Student: The target is a metallophosphatase from an unclassified Caudoviricetes virus, possibly just one domain: MKHYPNGRNRFADVDELDEHMIAEWNARIGRKDRVYHVGDFGGWDIEKSTKVLRRLNGQKFLVPGNHDKKHIKDEKFRSQWSMIYPYSYAEISCEGQSIVLCHFPIWEWMQIHRGWWHIHGHVHGKPTGIPGKILDVGVDGHNLLPWSWEEVVEHMANRPTRTHHEH

The starting design is a 63-residue minibinder: MFFENQSGNALKRIEIMKRYIIRKKRGDLEGEEAEELEKEAMKILKRIKGSNMYKKYMRLLNQ

The two are predicted to dock like this:
């Protein structure tokens, strides 16, 4: 195996791929920033998932997905989260905007006619065909990075509010 | 404030792509393990086609 003159091996760019993603996360997200994880974080065993979480900045809030059930029973994994919601569904408020978080996309959500937003995951960027102020926050469709509040606001501004005509 | 889904799975996919790229650069793409790894790598590339991450992977694969 040939080494570069400065001690770096020739695969350094490859070896740093996951480090680059983690570094970009941490450059954008501070330790006190709130991050809502809309489920299915664990793609590895519990130990690896916990080690990854420990390296990522943010106050982390988990809305569980189907594949989180075993991990959320582990104390070391649980300790990485500021909160783990009891269901795959949560209602939050951010900057005066009400938002339904659910791991699964929902055809119709709480207070949709009053302009509540819906944020979900699960579908890996596949179009759902669901009208309204709804967003898939899967990182695969977002350069493997979380959506900032500003990006969410811009997306929702480009989506119509669903209303019932007779209401 | 920030919102995401599946960042942990994305990091796992990066690990798979790293192993594939390294094997390809070494010319070590024969055998059952290498063939299975290549199949997994191709699934990942197809899934993320058009992303900045796809472009980065293709750049590394073509060096």

Where do they meet?

Tutor: The binder's opening strand pairs with the target's backbone around Y36 and W147. A loop leads into its first helix, which lies against target L17, M21 and W44. All the structures and binding outcomes here are computational estimates, and none has been measured.

Student: Does F3Y+N5S+K56Q+L60F make the binder stick better?

Tutor: No, predicted binding is worse, and the mutant has no reliable placement. In the parent sequence, F3 sits among target Y36, I119 and V137, while N5 hydrogen-bonds to the target's backbone. A buried hydroxyl at 3 or a shorter reach at 5 might disrupt these contacts.

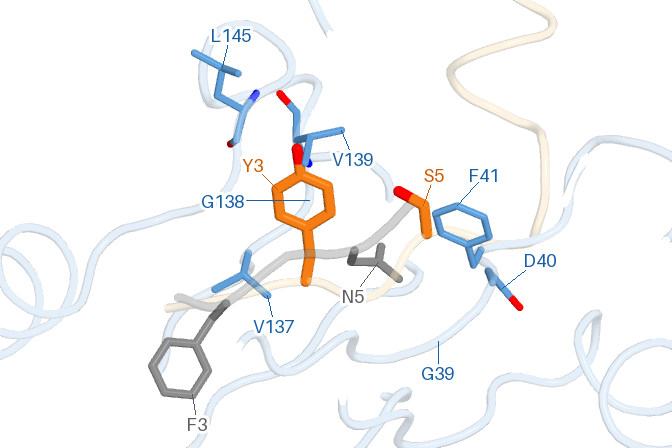
F3Y and N5S overlaid on the earlier pose near target G39, V137 and V139, with old side chains gray, new ones orange and target residues blue. In every panel, a dashed line is a polar contact in that particular model; some don't hold up in repeat predictions, and the text doesn't count them.

Student: Does F3I+N5I make it a weaker binder?

Tutor: No, a far stronger one in the prediction, and this becomes the parent sequence. The strand slides by two residues. I5 takes over F3's place against target Y36, I119 and V137, and I3 replaces M1 against target Y36, C94 and W149. Isoleucine favors strands and plausibly suits both nonpolar spots.

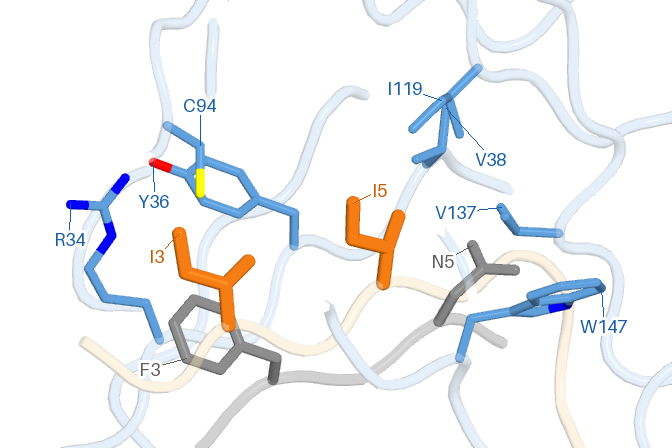
F3I and N5I near target Y36, C94, I119 and V137.

Student: Characterise the effect of I3E+Q6Y on binding.

Tutor: Very unfavourable as modelled, with no dependable pose. Glutamate puts charge on I3's nonpolar patch, and tyrosine may crowd the space Q6 now fills between target W25, H37 and P146.

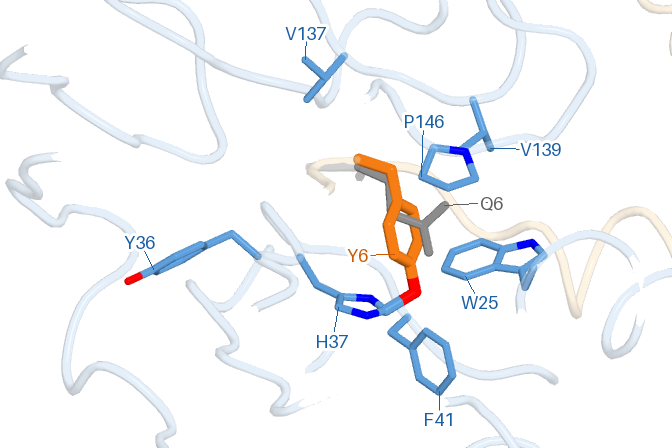
Q6Y near target W25, H37 and P146.

Student: Does Q6N+R13M+R47N+M53S improve binding?

Tutor: No, it is predicted to worsen. The shorter N6 loses target W25 and V139, and helical M13 gives up arginine's links to target H124 and D140. N47 also loses a bond to H124, and S53 leaves target L17 and M21. Any of these could matter.

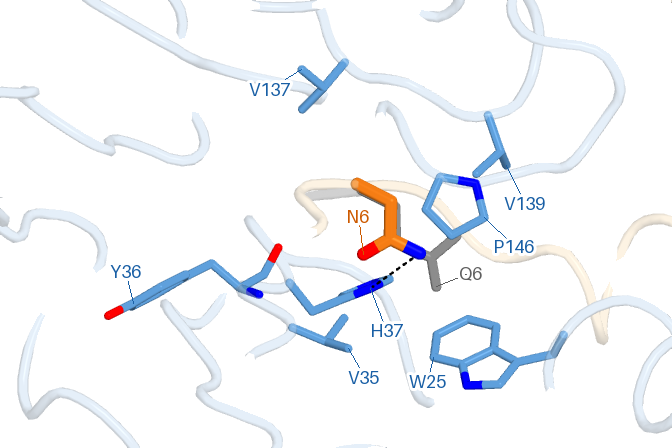
Q6N near target W25, H37 and V139.

Student: Does I5E+L11I weaken it?

Tutor: Yes, greatly, by prediction. The strand slips back toward its original alignment, leaving E5 near the like charges of target D40 and D136. I11 keeps nonpolar contacts, so I suspect the glutamate.

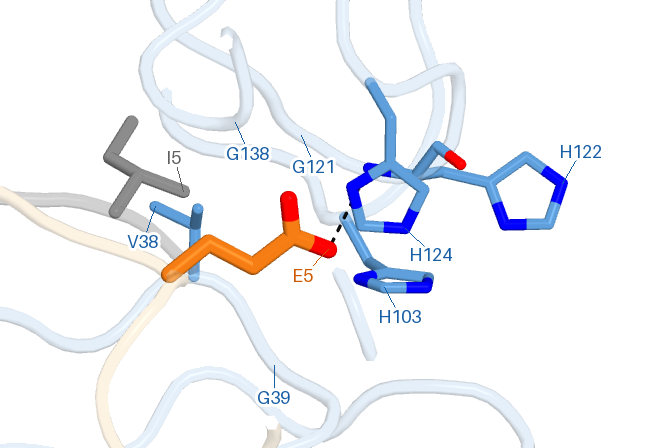
I5E near target V38, G121 and H122.

Student: What is the effect of I5E+K18M?

Tutor: Computed binding suffers badly, and no pose is trustworthy. Position 5 again turns acidic, and methionine cannot make helical K18's salt bridges to target D15 and D18. Both I5E mutants fit a need for nonpolar packing at 5.

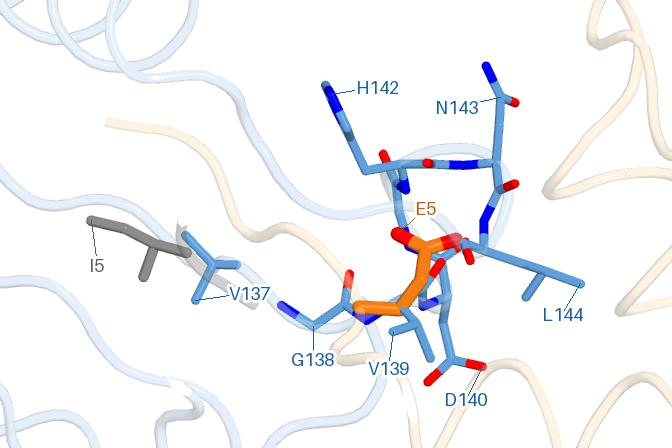
I5E overlaid on the earlier pose near target V137, V139 and D140.

Student: Does G8E+R13N+E15D+R26W help it stick?

Tutor: No, expected binding is far worse, with no convincing placement. The loop's G8 lies against target H37 and G39, probably with little room to spare. Shortening R13 and E15 may also break their salt bridges to target D140 and K48.

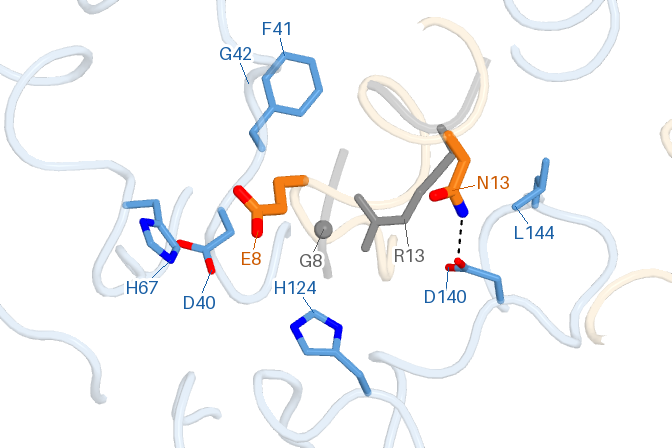
G8E and R13N near target D40, H124 and D140.

Student: Is E4F+Q6L+R47M+Q63M a weaker binder?

Tutor: No, it is predicted to be far stronger and becomes the parent sequence. F4 trades a salt bridge with target R28 for packing against R28, I29 and P146. L6 keeps glutamine's neighbours, including target W25 and V139, with a nonpolar side chain. M47 loses a hydrogen bond and M63 hardly reaches the target, so I infer the gain comes from the strand, though no swap is isolated.

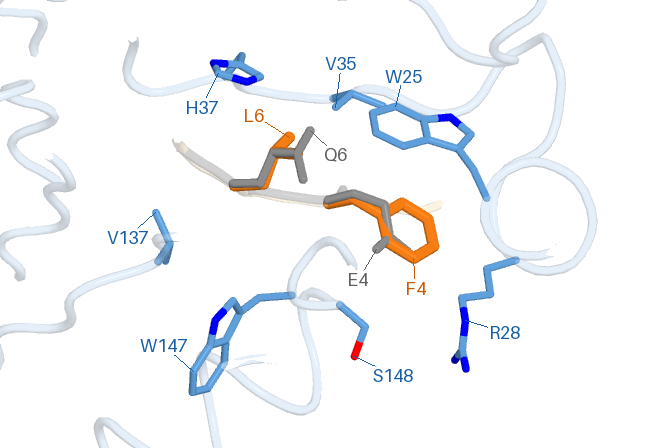
E4F and Q6L near target W25, R28, V35 and H37.

Student: Characterise F2R+N9D.

Tutor: Favourable: modelled binding improves, and this is the new parent sequence. At the strand's start, R2 adds a salt bridge to target D33 and a hydrogen bond to R28's backbone. In the loop, D9 bonds to the backbone of target G42 and G43, as aspartate often does with exposed amides. Either or both may help.

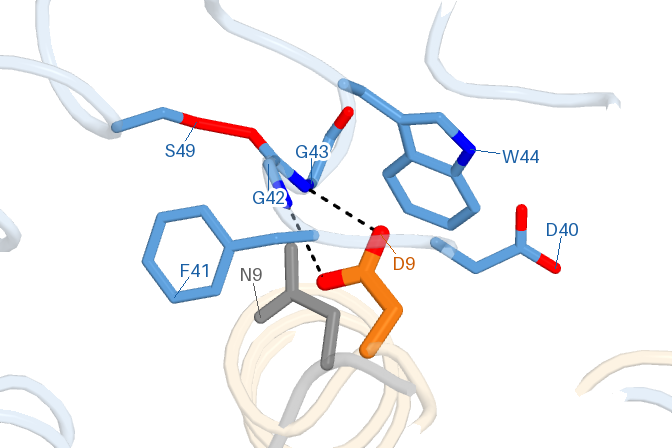
N9D near target F41, G42 and G43.

Student: Does L6E+L60Y make it stick better?

Tutor: No, predicted binding is far worse. E6 keeps leucine's neighbours and adds a bond to target H37, while Y60, in the last helix, gains bonds to target D13 and E16. The contacts alone don't explain the drop, but burying a charge beside target W25 could.

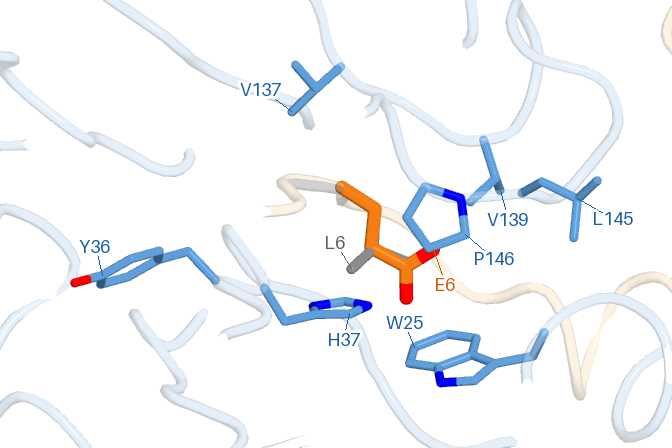
L6E near target W25, H37 and V139.

Student: Does S7M+L11G weaken binding?

Tutor: Yes, in the prediction. M7 touches more of the target but loses serine's hydrogen bonds to the backbone of target V38 and G39. G11 gives up leucine's packing against target M21, F41 and V52, and may loosen the helix.

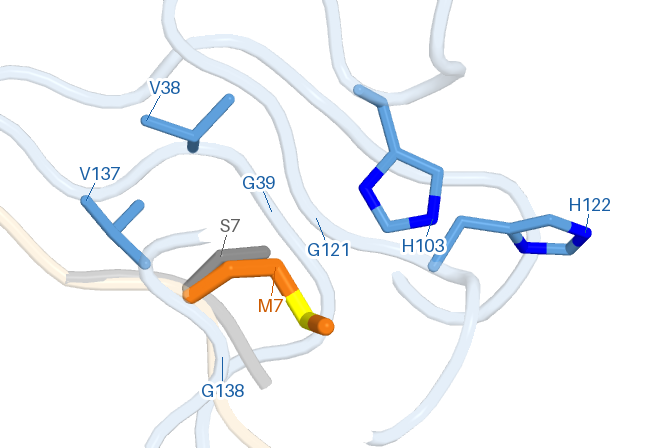
S7M near target V38, G39 and H122.

Student: How would you characterise K12F+M53N?

Tutor: Unfavourable, as computed. F12 rests on target W44 just as lysine does. In the last helix, N53 abandons target L17, H20 and M21 to bond with N143, and that lost packing is the likelier cost.

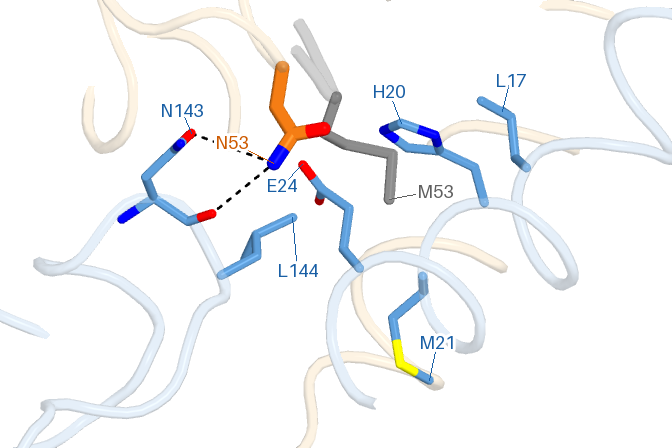
M53N near target L17, H20, M21 and N143.

Student: Does G8V+I48L improve binding?

Tutor: No, expected binding falls sharply. L48 keeps isoleucine's contacts with target N143 and L144. V8 touches target V139 but loses the backbone bond to G39, and neighbouring D9 loses target G43. A branched side chain probably distorts this loop.

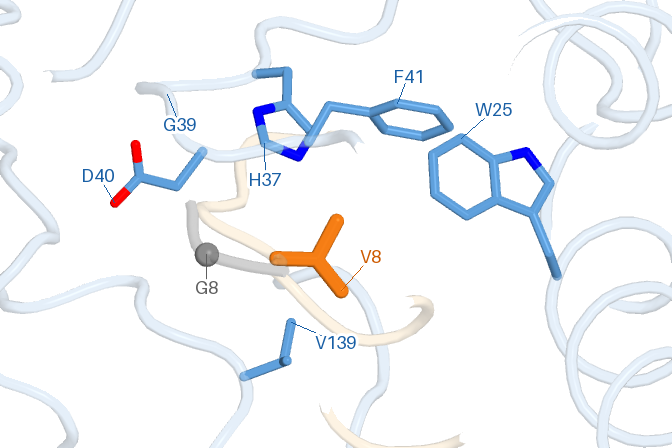
G8V near target H37, G39 and V139.

Student: Does R2F+I22E make a weaker binder?

Tutor: Yes, it is modelled as weaker. F2 loses the salt bridge to target D33 and the bond to R28, while helical E22 sets a charge against target F11 and V14. This fits a useful role for R2 without proving one.

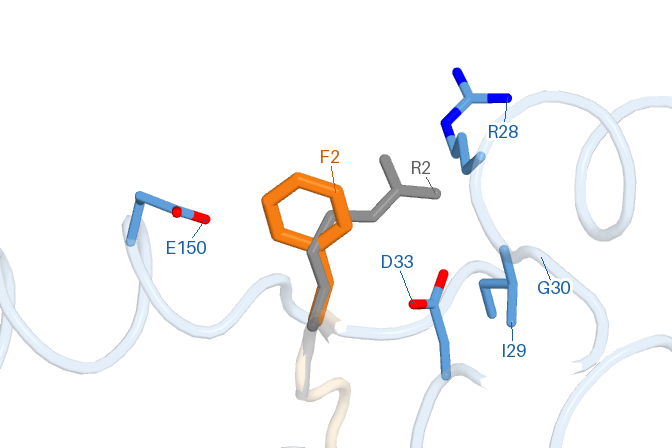
R2F near target R28 and D33.

Student: Characterise F4K+L6Y+G8L+N52Q.

Tutor: Strongly unfavourable by prediction, and the pose is uncertain. Lysine replaces F4's ring near target I29 and the positive R28, while positions 6 and 8 grow bulkier. Poor fit along the strand and loop is plausible.

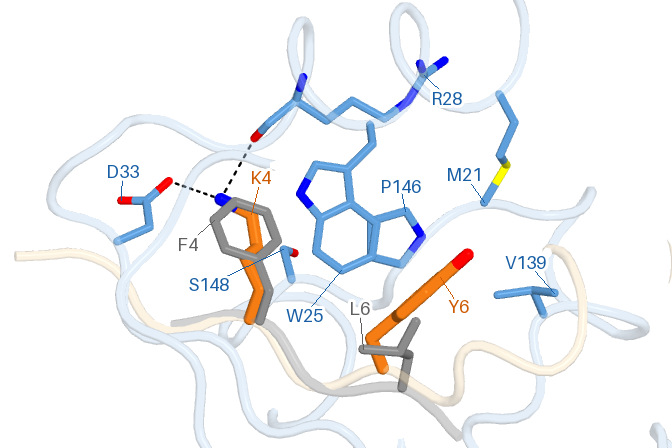
L6Y and F4K near target W25, R28 and P146.

Student: Does I3W+I5R+L11W+M63R stick better?

Tutor: No, computed binding is far worse. W3 moves toward target R28 and I29, R5 leaves target I119 and V137, and the backbone bonds to target W147 and W149 disappear. Added contacts from W11 and R63 apparently cannot offset the displaced strand.

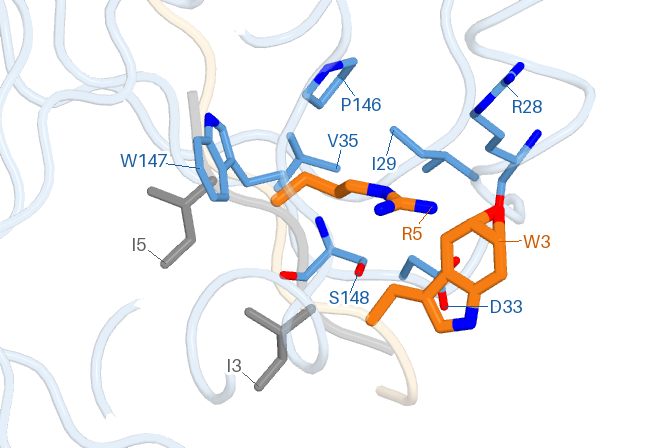
I5R and I3W near target R28, I29 and P146.

Student: Does I21V+M47Y weaken it?

Tutor: No, predicted binding is about unchanged, and the parent sequence stays. V21 still touches target V14 and Y47 still touches target D140, so these helical positions seem tolerant.

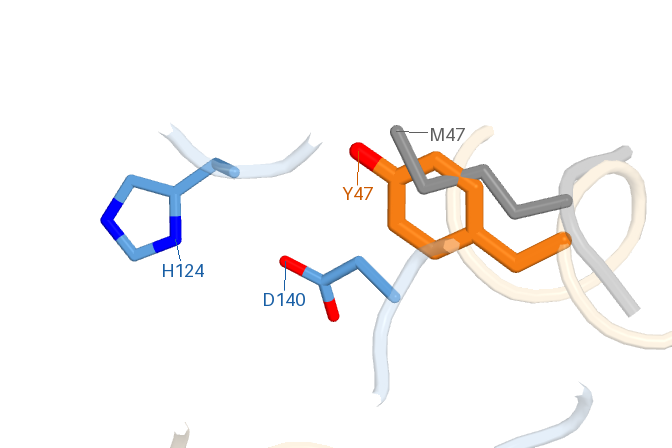
M47Y near target H124 and D140.

Student: What is the effect of K12E+R19E?

Tutor: Neutral as modelled, so it is not carried forward. E12 keeps contact with target W44, while E19 loses it. Neither original helical residue forms a salt bridge with the target, which may be why reversing their charges matters little.

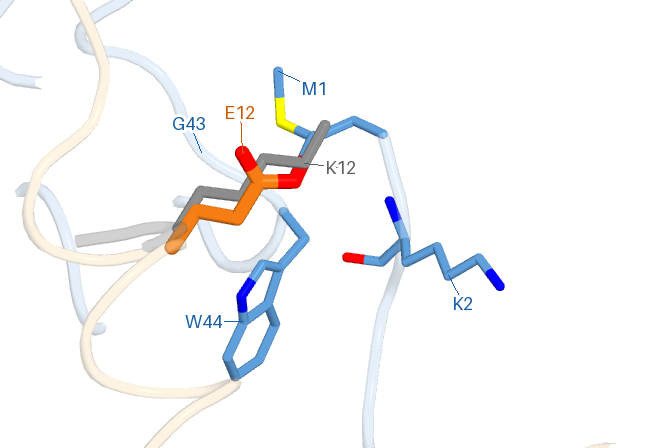
K12E near target G43 and W44.

Student: Does R13K+I16F make it stick better?

Tutor: No, expected binding is far worse. K13 keeps the salt bridge to target D140 but loses the bond to H124, and F16 loses steady contact with target W44. Arginine's broader bonding reach and isoleucine's fit may both count.

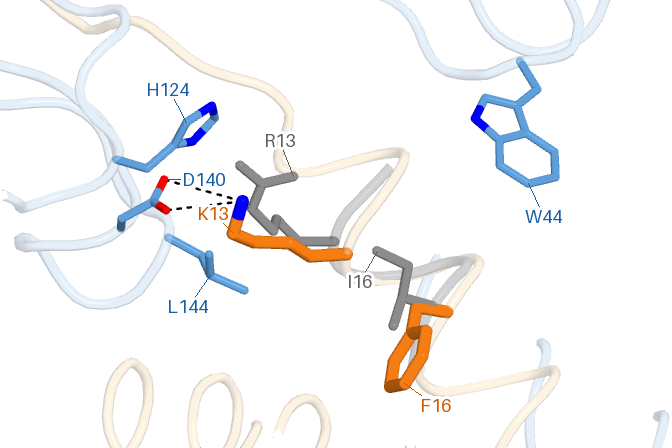
R13K and I16F near target W44, H124 and D140.

Student: Which design is best overall?

Tutor: The one carrying F2R+F3I+E4F+N5I+Q6L+N9D+R47M+Q63M, with a confidently modelled interface and predicted binding far above the start: MRIFILSGDALKRIEIMKRYIIRKKRGDLEGEEAEELEKEAMKILKMIKGSNMYKKYMRLLNM

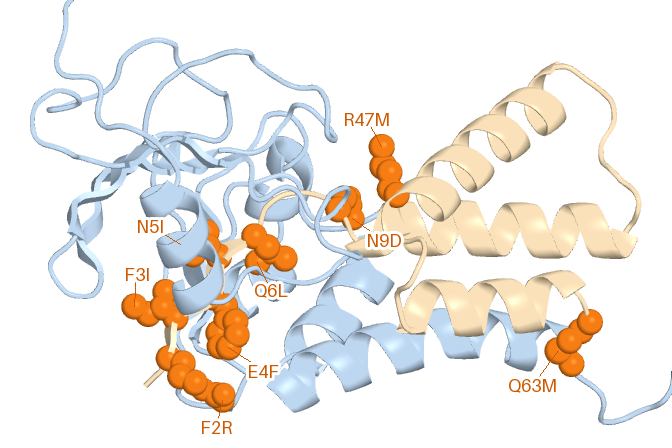
The final complex, with the target pale blue, the binder pale orange and side chains that differ from the start as orange spheres.

Student: What does this target want from a binder?

Tutor: The predictions favor a backbone-paired strand with nonpolar side chains at binder positions 3 to 6: isoleucines at 3 and 5 against target Y36 and W149, phenylalanine at 4 by I29, and leucine at 6 by W25. They favor arginine at 2 beside target D33, then a compact S7, G8, D9 loop bonding to the target's backbone.

In the binder's helices, they favor keeping L11 and M53 against target M21, I16 against target W44, and R13 reaching target D140 and H124. Positions 12, 19, 21 and 47 look more forgiving. They argue against charge at 3 to 6, tyrosine at 6 and replacing G8. Since swaps always come in groups, each single-position preference remains an inference.